Q: The target is the DUF2199 domain-containing protein from Occultella aeris: MVFGPSGPDSWAAASPEDRARGEISRDVCVLPTDEGTFYFIRGELRVPVTDAVIGDFAWSVWASLSERNMQLAAKRWDDPNRVNLDPMFGWLNNRLAPFDPPTMNLAVNVHTRPPGVVPLIELDPSSDHPLALEQQEGITLHRVAELNRLLLAE

The starting minibinder is: MDEEIREFLERFYEDLAEEEDYFFDDDDDFDDDDAILFVLIFRDSDGNEYRILFTKKKIIVVDEDGEEVFEIGRNDLGGDFDEFLNR

Backbone model:
């Protein structure tokens, strides 16, 4: 069972021809276009829940990566020591409906985890975007309940 | 461990009841119910990580190995949620 968007928003918006030349799996996406080839990885964007005993809220999202970083991720896909890689810079590639301004293209750091576990997505600490502030400061259970209502209304 | 998860879910659903959105409107005529809307990550006092998956109609708890611990319908919460968890 895979949660969250089935792919990056750029994949969903791409022409059928570009998608036919590309590849998408549960965890990675390669999208060739006339402007170049774009690479994406699925990860978790965790937000601390401050008034729970121990808990986080998690968004499942896709982030774009450079070709070099995608090649490194692929090369180390099954390597237990990949957790020691430096964070990979990238850009968020899903619009999360509760947020304005849009979450598309927010700068992120992608932190690898052991094989079989998707990376953690961290928004740029200097960002003032509402999602970045939530990740930095945490959210209450009341805010989780609000998100639940917003997501059910979709 | 199960007890800690139950306490968390009870608190979460108390907050939902305060917002009068404790139960969603169950119209059942055409649902894409299996899509996971969001996930809560719960860590118990022993450091074990659980995922609490929320769909339109269900809450599903899975352990670190991805194995389902239990599931419950969202509309089954309220009256006897604690009794359900004790089964």
């Amino acid at each position: 069972m895979v949660f969250g968007p089935s792919g990056p928003d750029s994949w969903a918006a791409a022409s059928p021809e570009d998608r036919a030349r590309g590849e998408i799996s549960r965890d990675v996406c390669v999208l060739p276009t006339d402007e170049g080839t774009f690479y994406f990885i699925r990860g978790e964007l965790r937000v601390p829940v401050t008034d729970a005993v121990i808990g986080d809220f998690a968004w499942s999202v896709w982030a774009s990566l450079s070709e070099r970083n995608m090649q490194l991720a692929a090369k180390r896909w099954d390597d237990p020591n990949r957790v020691n890689l430096d964070p990979m810079f990238g850009w968020l590639n899903n619009r999360l409906a509760p947020f304005d301004p849009p979450t598309m293209n927010l700068a992120v750091n992608v932190h690898t985890r052991p094989p079989g576990v998707v990376p953690l997505i961290e928004l740029d600490p200097s960002s003032d975007h509402p999602l970045a502030l939530e990740q930095q400061e945490g959210i209450t259970l009341h805010r989780v309940a609000e998100l639940n209502r917003l997501l059910l209304a979709e | 461990m199960d007890e800690e998860i139950r306490e968390f879910l009870e608190r979460f659903y108390e907050d939902l009841a305060e917002e009068e959105d404790y139960f969603f409107d169950d119209d059942d005529d055409f649902d894409d119910d299996d899509a996971i809307l969001f996930v809560l990550i719960f860590r118990d006092s022993d450091g074990n990580e659980y995922r609490i998956l929320f769909t339109k109609k269900k809450i599903i708890v899975v352990d670190e190995d991805g194995e389902e611990v239990f599931e419950i319908g969202r509309n089954d919460l309220g009256g006897d949620f604690d009794e359900f968890l004790n089964r």

Every structure and effect discussed here is predicted, and none is measured.

Is the binder worse after F38T/E49Y than the starting design?

A: Yes, it is predicted to bind far worse. In the starting binder, F38 on strand 1 rests against target F57, N148 and L151, and E49 on strand 2 forms a salt bridge with target R46. The variant has no reliable pose, but losing both a large nonpolar surface and a charge pair is a plausible cause. The starting design remains the incumbent, the best so far.

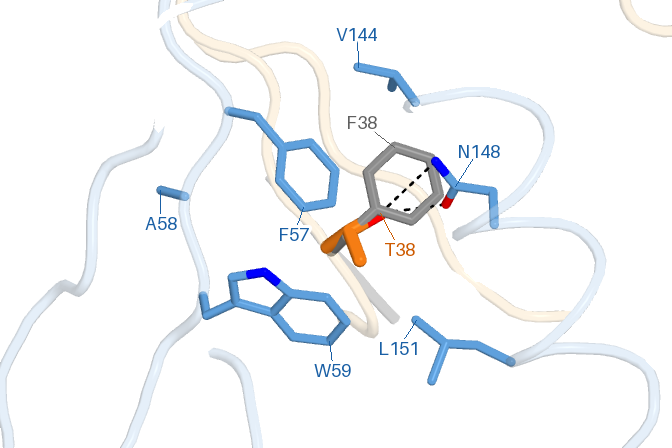
F38T beside target F57, N148 and L151, with the old side chain gray, the new one orange and target residues blue. Only one of the repeated predictions is pictured each time, with dashes for its possible hydrogen bonds; the description keeps to bonds found in a majority of the models.

Q: Is binding worse or better with E19Q/F38L/V39H/R43E?

A: Far worse, by prediction, so these changes are dropped. Binder loop residue E19 gives up the charge that pairs with target R149. On strand 1, F38 shrinks, V39 becomes bulkier beside target F3, and R43 takes the same charge as its target partner D56. Any of these could hurt, and the new contacts are uncertain.

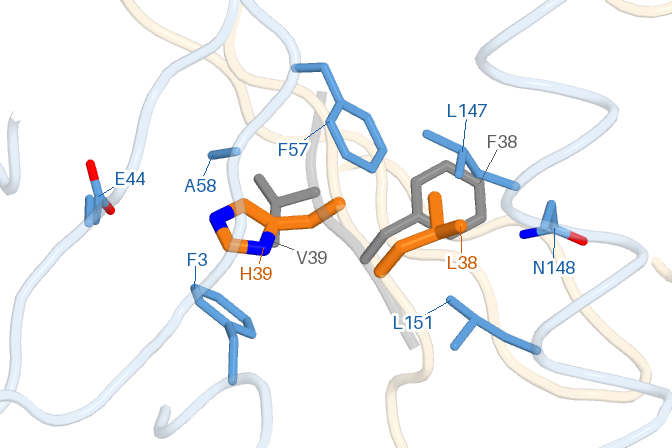
F38L/V39H with target F3, F57, A58 and L151.

Q: Following I36V/E49Y/R51Q, how does the binder compare with the incumbent?

A: It is expected to bind worse and is set aside. Binder I36, on strand 1, lies against target M1 and F3, while strand 2 residues E49 and R51 pair with target R46 and E44. Removing both charges may be the cost, though no dependable pose confirms it.

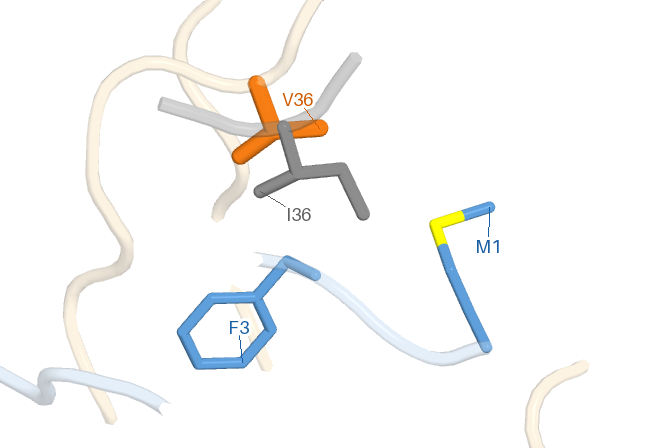
I36V next to target M1 and F3.

Q: Does Y22F/V62E leave the binder worse than the incumbent?

A: No, it is predicted to bind better and becomes the incumbent. Binder loop residue Y22 has no lasting target contact, whereas F22 meets target N148. Shedding the hydroxyl may help the ring settle against that helix. Binder position 62, on strand 3, makes no steady contact either way, but its effect is not isolated. On binder helix 1, F12 gains target L141, while R11 leaves L141 and the target's D51 backbone.

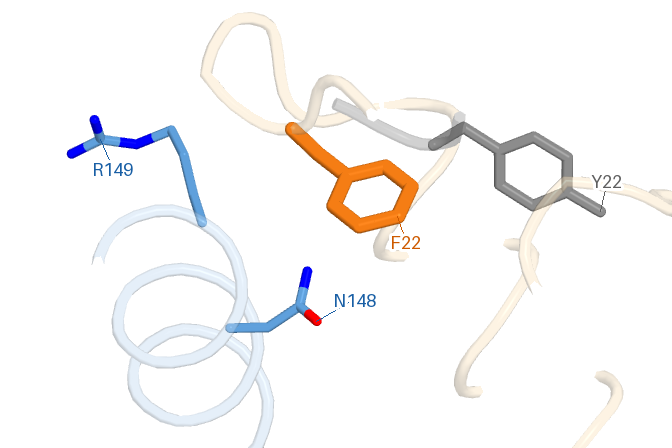
Y22F near target N148 and R149, with the old binder laid onto the new pose.

Q: Does F22W/F42L make binding worse or better?

A: Much worse, as modelled, and the incumbent stays. Binder F22 sits against target N148, and F42 on strand 1 covers target V53 and I54. Tryptophan may be too large, or leucine a poor substitute for a flat ring, but there is no trustworthy pose to tell.

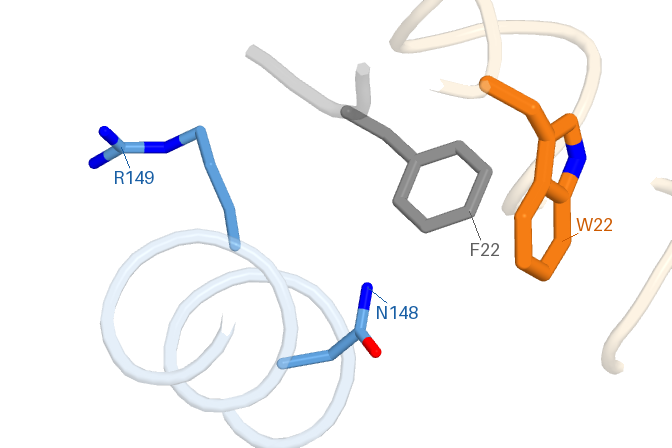
F22W near target N148 and R149, with the variant laid onto the earlier design's pose.

Q: How does E19K/F22M/F38I/E62K compare with the incumbent?

A: Predicted binding is far worse, so nothing is kept. Binder E19, which here hydrogen-bonds to target H142, reverses charge, as does E62. The binder also loses the F22 and F38 rings, both of which touch target N148. That loss of aromatic packing may matter, although the variant cannot be placed reliably.

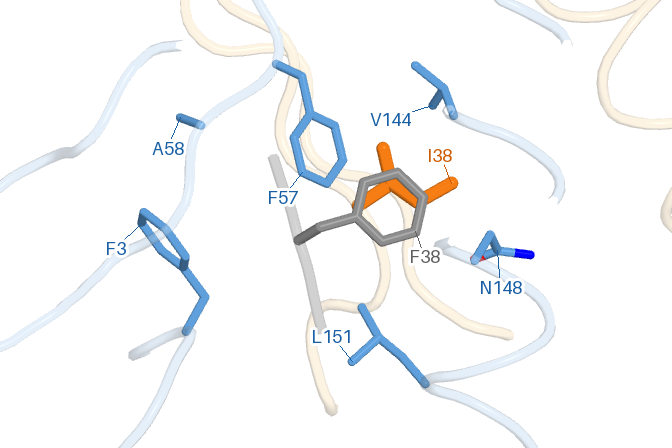
F38I among target F57, V144, N148 and L151.

Q: Is the binder worse after V39F/I41W?

A: Yes, far worse in the prediction, and both changes are discarded. These strand 1 positions keep their backbone hydrogen bonds, and both new rings reach target E44. However, the salt bridges from binder R43 to target D56 and binder E49 to target R46 disappear. The added bulk seems to disturb the neighbouring charged side chains.

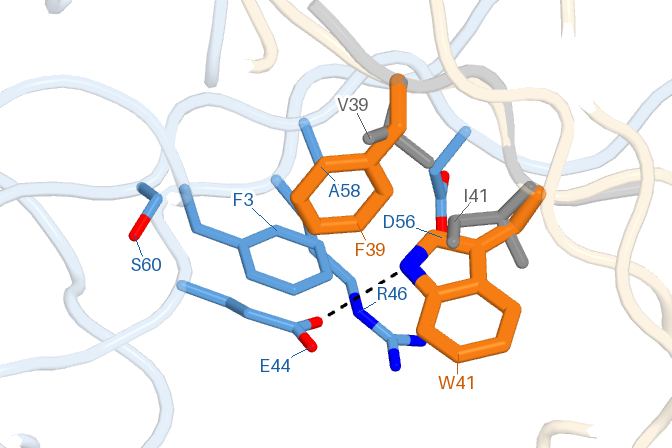
V39F/I41W with target F3, E44, R46 and D56.

Q: Is binding worse or better with L16A/E49I/R51M/R74W?

A: Far worse, as computed, so the incumbent stands. Binder L16, on helix 1, loses bulk against target A145. Binder E49 and R51 can no longer pair with target R46 and E44, and loop residue R74, a hydrogen-bond donor to target N148, becomes aromatic. Hydrophobic replacements probably suit these polar partners poorly, but the new pose is unresolved.

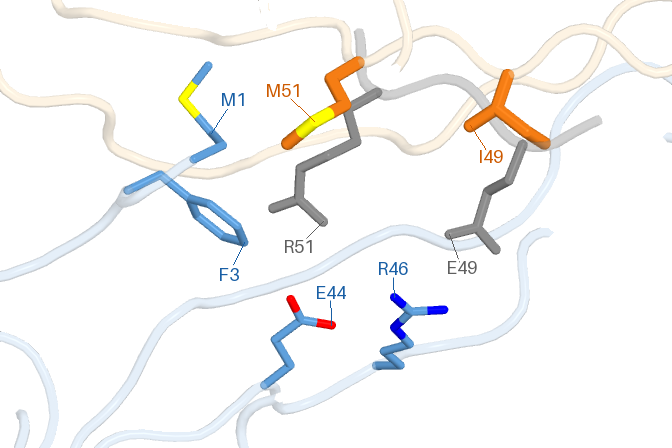
E49I/R51M near target E44 and R46.

Q: Following I36V/V39T, how does the binder compare?

A: It is predicted to bind better, and both changes carry forward. Binder V36 still touches target M1 and F3 and adds backbone hydrogen bonds to V2 and G4. Binder T39 keeps the backbone bond to target A58 but leaves F3, and binder L37 leaves target L152. A smaller side chain at 36 may let the backbones pair more closely, though these changes are not tried separately.

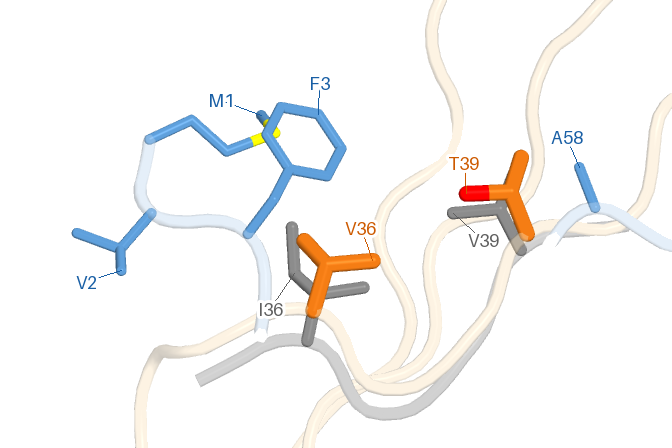
I36V/V39T alongside target M1, V2, F3 and A58.

Q: Does T39E/F42I give a worse binder than the incumbent?

A: Yes, a far worse one by prediction, and it is dropped. Binder E39 retains its backbone bond but puts a negative charge near target E44. Binder I42 touches target I54 without reaching V53 as F42 does, and binder L40 loses target I54. Repulsion and thinner packing may both contribute.

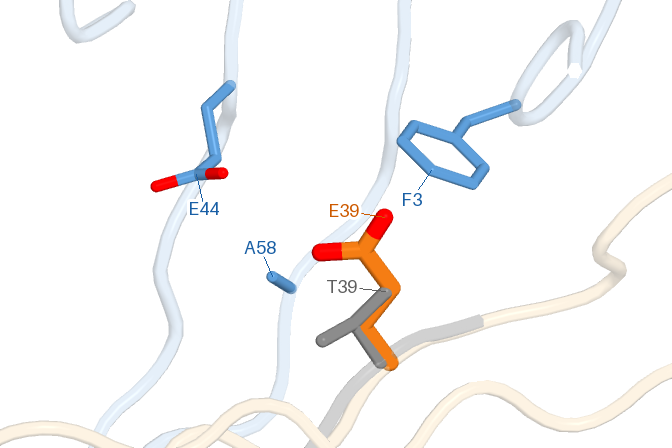
T39E with target F3, E44 and A58.

Q: With F8Y/R11L/R51E/E62Q, is binding worse or better?

A: The modelled binding is much worse, leaving the incumbent in place. R51E turns a salt bridge with target E44 into a meeting of like charges, a likely penalty. On binder helix 1, F8 contacts target V53, I54 and L141, but Y8 keeps only I54. Binder positions 11 and 62 have little or no contact before or after, and binder R43 loses its bridge to target D56.

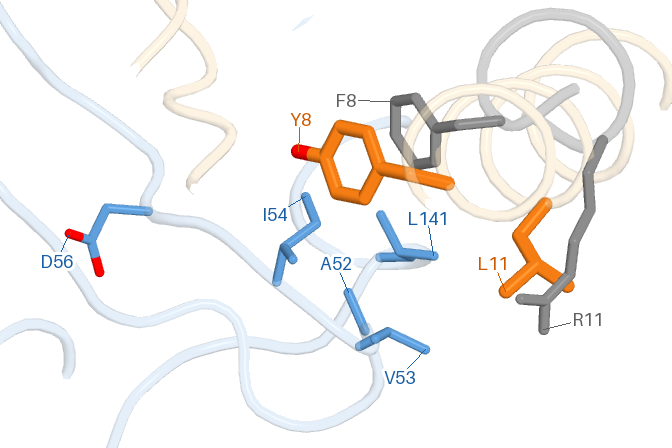
F8Y/R11L with target V53, I54 and L141.

Q: How does the binder fare against the incumbent after F12L/D15E?

A: It is expected to bind comparably, so the incumbent stays. On binder helix 1, F12 lies against target L141 and V144, whereas L12 only grazes L141. Binder E15 reaches target L141 and H142, where D15 has no steady contact. Binder E19 also trades target R149 for H142 and A145. Gains and losses appear to cancel.

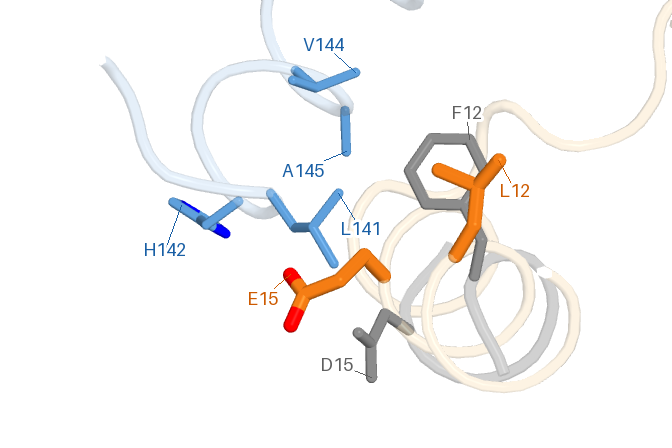
F12L/D15E beside target L141, H142 and V144.

Q: Is the binder worse after E19M/V36I/T39V/R74Y?

A: Yes, it is predicted to be far worse and is not kept. It undoes the earlier gain at binder positions 36 and 39, removes E19's charge opposite target R149, and replaces R74, which contacts target N148 and L152. Without a credible pose, the loss cannot be apportioned.

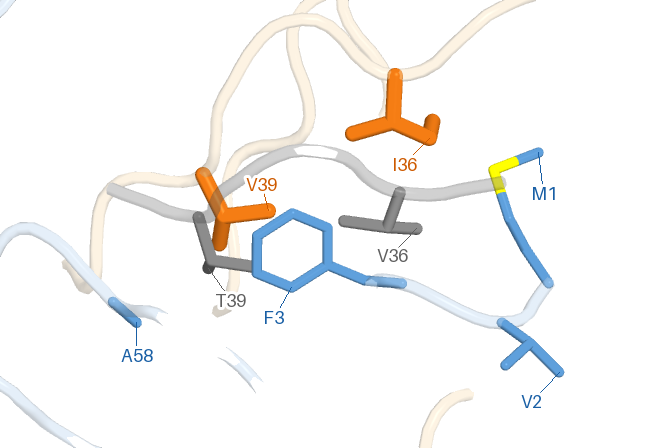
V36I/T39V with target M1, V2, F3 and A58.

Q: Does E19V/D28K/F42H/L53Y make binding worse or better?

A: Better, by prediction, making this the incumbent. Binder V19 exchanges the salt bridge to target R149 for nonpolar contact with L141 and A145. Binder H42 hydrogen-bonds to the target's V53 backbone, which phenylalanine's side chain cannot do. On strand 2, binder Y53 covers target F3 as well as M1, while loop position 28 stays out of steady contact.

Binder F12 also shifts from target L141 and V144 to I54, and binder D15 engages target A52 and V53. No single change can be credited.

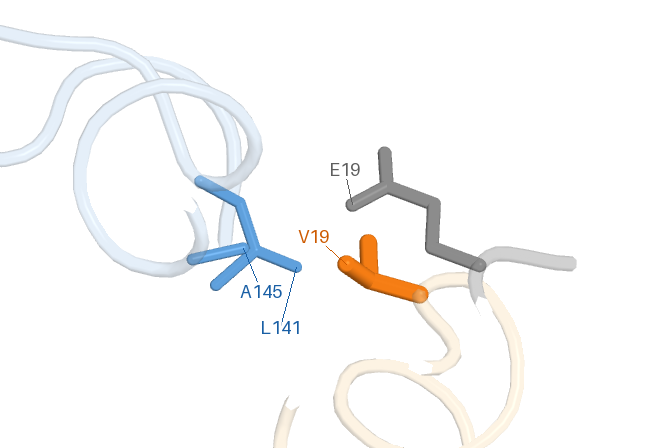
E19V by target L141 and A145, with the old binder laid onto the new pose.

Q: Following F12H/I52V, how does the binder compare with the incumbent?

A: Its computed binding is far worse, so neither change survives. Binder F12 rests on target I54, which binder I52 on strand 2 only brushes. A polar histidine may suit that hydrophobic spot badly, but the variant's placement is uncertain.

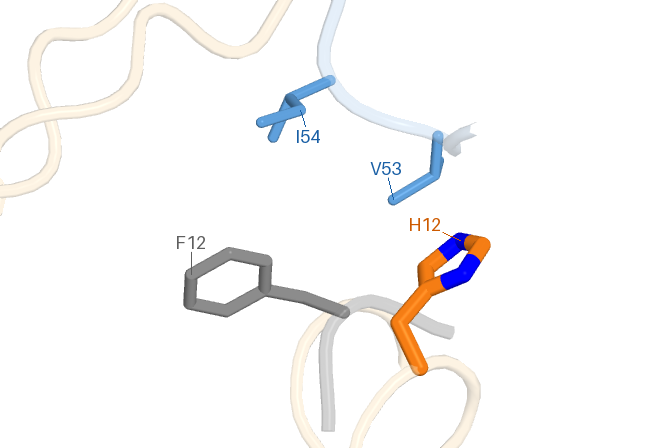
F12H near target V53 and I54, with the variant laid onto the earlier design's pose.

Q: Does R11Y/K56I leave the binder worse?

A: Yes, far worse as modelled, and the incumbent holds. Binder position 11 switches from target V53 to L141, and loop residue I56 only skims target L152, where K56 makes fuller contact. Binder F12 loses target I54, and binder D15 loses target A52 and V53. Helix 1 seems to turn toward the target's helix at the expense of that loop.

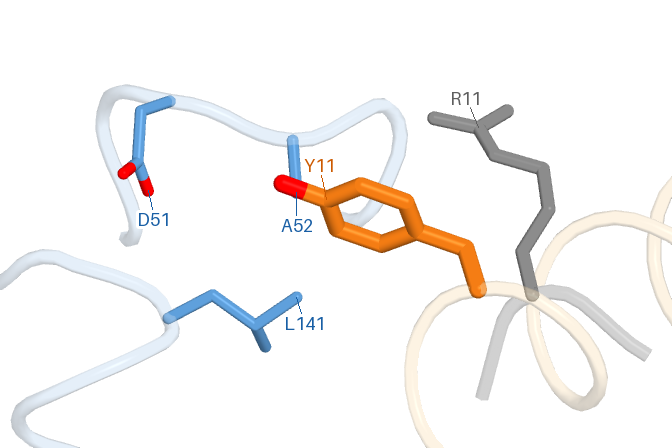
R11Y with target D51, A52 and L141, with the old binder laid onto the new pose.

Q: Is binding worse or better with E18S/F24Y/A35E?

A: It is predicted to be better, and all three changes are kept. In the binder's loop, position 35 moves from target V2 to G4, and position 24 trades target L152 for a light touch on R149. Binder S18, on helix 1, now grazes target L141, and binder H42 gains target I54. These modest shifts do not clearly explain the improvement.

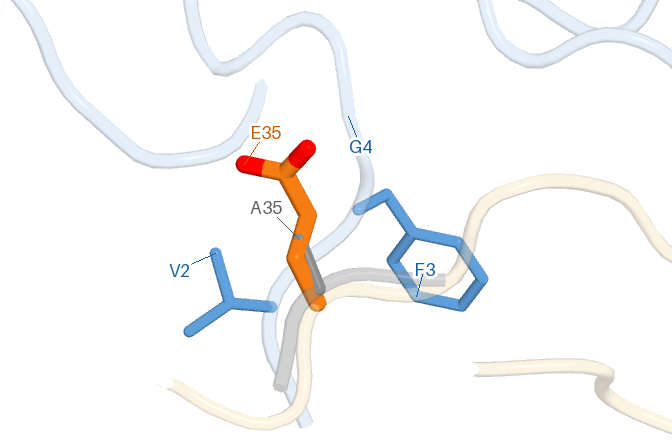
A35E beside target V2, F3 and G4.

Q: How does D15E/G78D compare with the incumbent?

A: It is expected to bind worse and is dropped. Binder D15 touches target A52 and L141 and hydrogen-bonds to the V53 backbone, whereas the longer E15 bonds to target H142. Binder F8 loses target V53, and binder V19 loses target L141. Lengthening D15 may cost more now that it has contacts to lose. Binder loop position 78 makes no steady contact, though replacing its glycine could also matter.

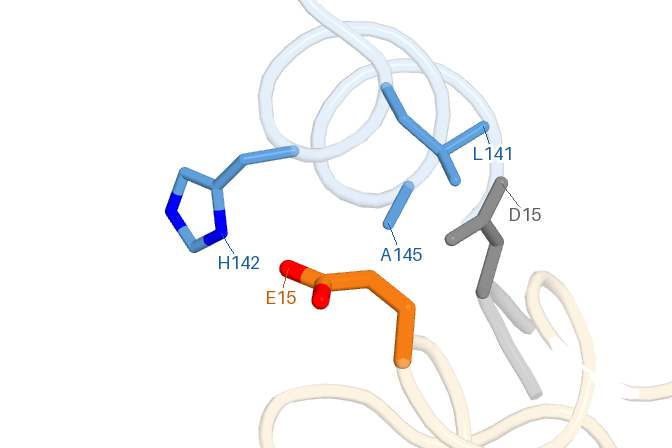
D15E near target L141, H142 and A145, with the old binder laid onto the new pose.

Q: Which design is best overall?

A: The one combining Y22F/V62E, I36V/V39T, E19V/D28K/F42H/L53Y and E18S/F24Y/A35E. It is predicted to bind far better than the start, with a confidently modelled interface.

Its sequence is: MDEEIREFLERFYEDLASVEDFFYDDDKDFDDDDEVLFTLIHRDSDGNEYRIYFTKKKIIVEDEDGEEVFEIGRNDLGGDFDEFLNR

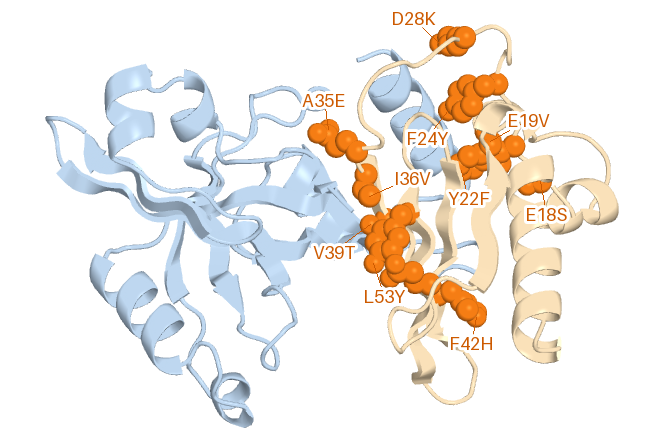
The final complex, with the target pale blue, the binder pale orange and side chains that differ from the start as orange spheres.

Q: What does this target want from a binder?

A: The predictions favor a strand that pairs with the target's backbone: binder V36 with target V2 and G4, T39 with target A58, and I41 with target G55 and D56. Because changes come in groups, side-chain preferences are inferences. Compact residues appear to suit binder positions 36 and 39, with phenylalanine at 38 against target F57 and L151, and a ring at 42, such as a histidine that can bond to the target's V53 backbone.

Around that strand, the favored design has nonpolar contacts from binder F8 and F12 to target I54, from binder V19 and F22 to target L141 and A145, and from binder Y53 to target M1 and F3. It keeps an acid at 49 opposite target R46 and a base at 51 opposite target E44. Binder D15 holds the target's V53 backbone, while the long side chains of binder K56 and R74 reach target L152.

The predictions argue against acids at binder positions 39 or 51, bulky rings at 39 and 41 together, smaller residues at 38, and stripping the charges from strand 2.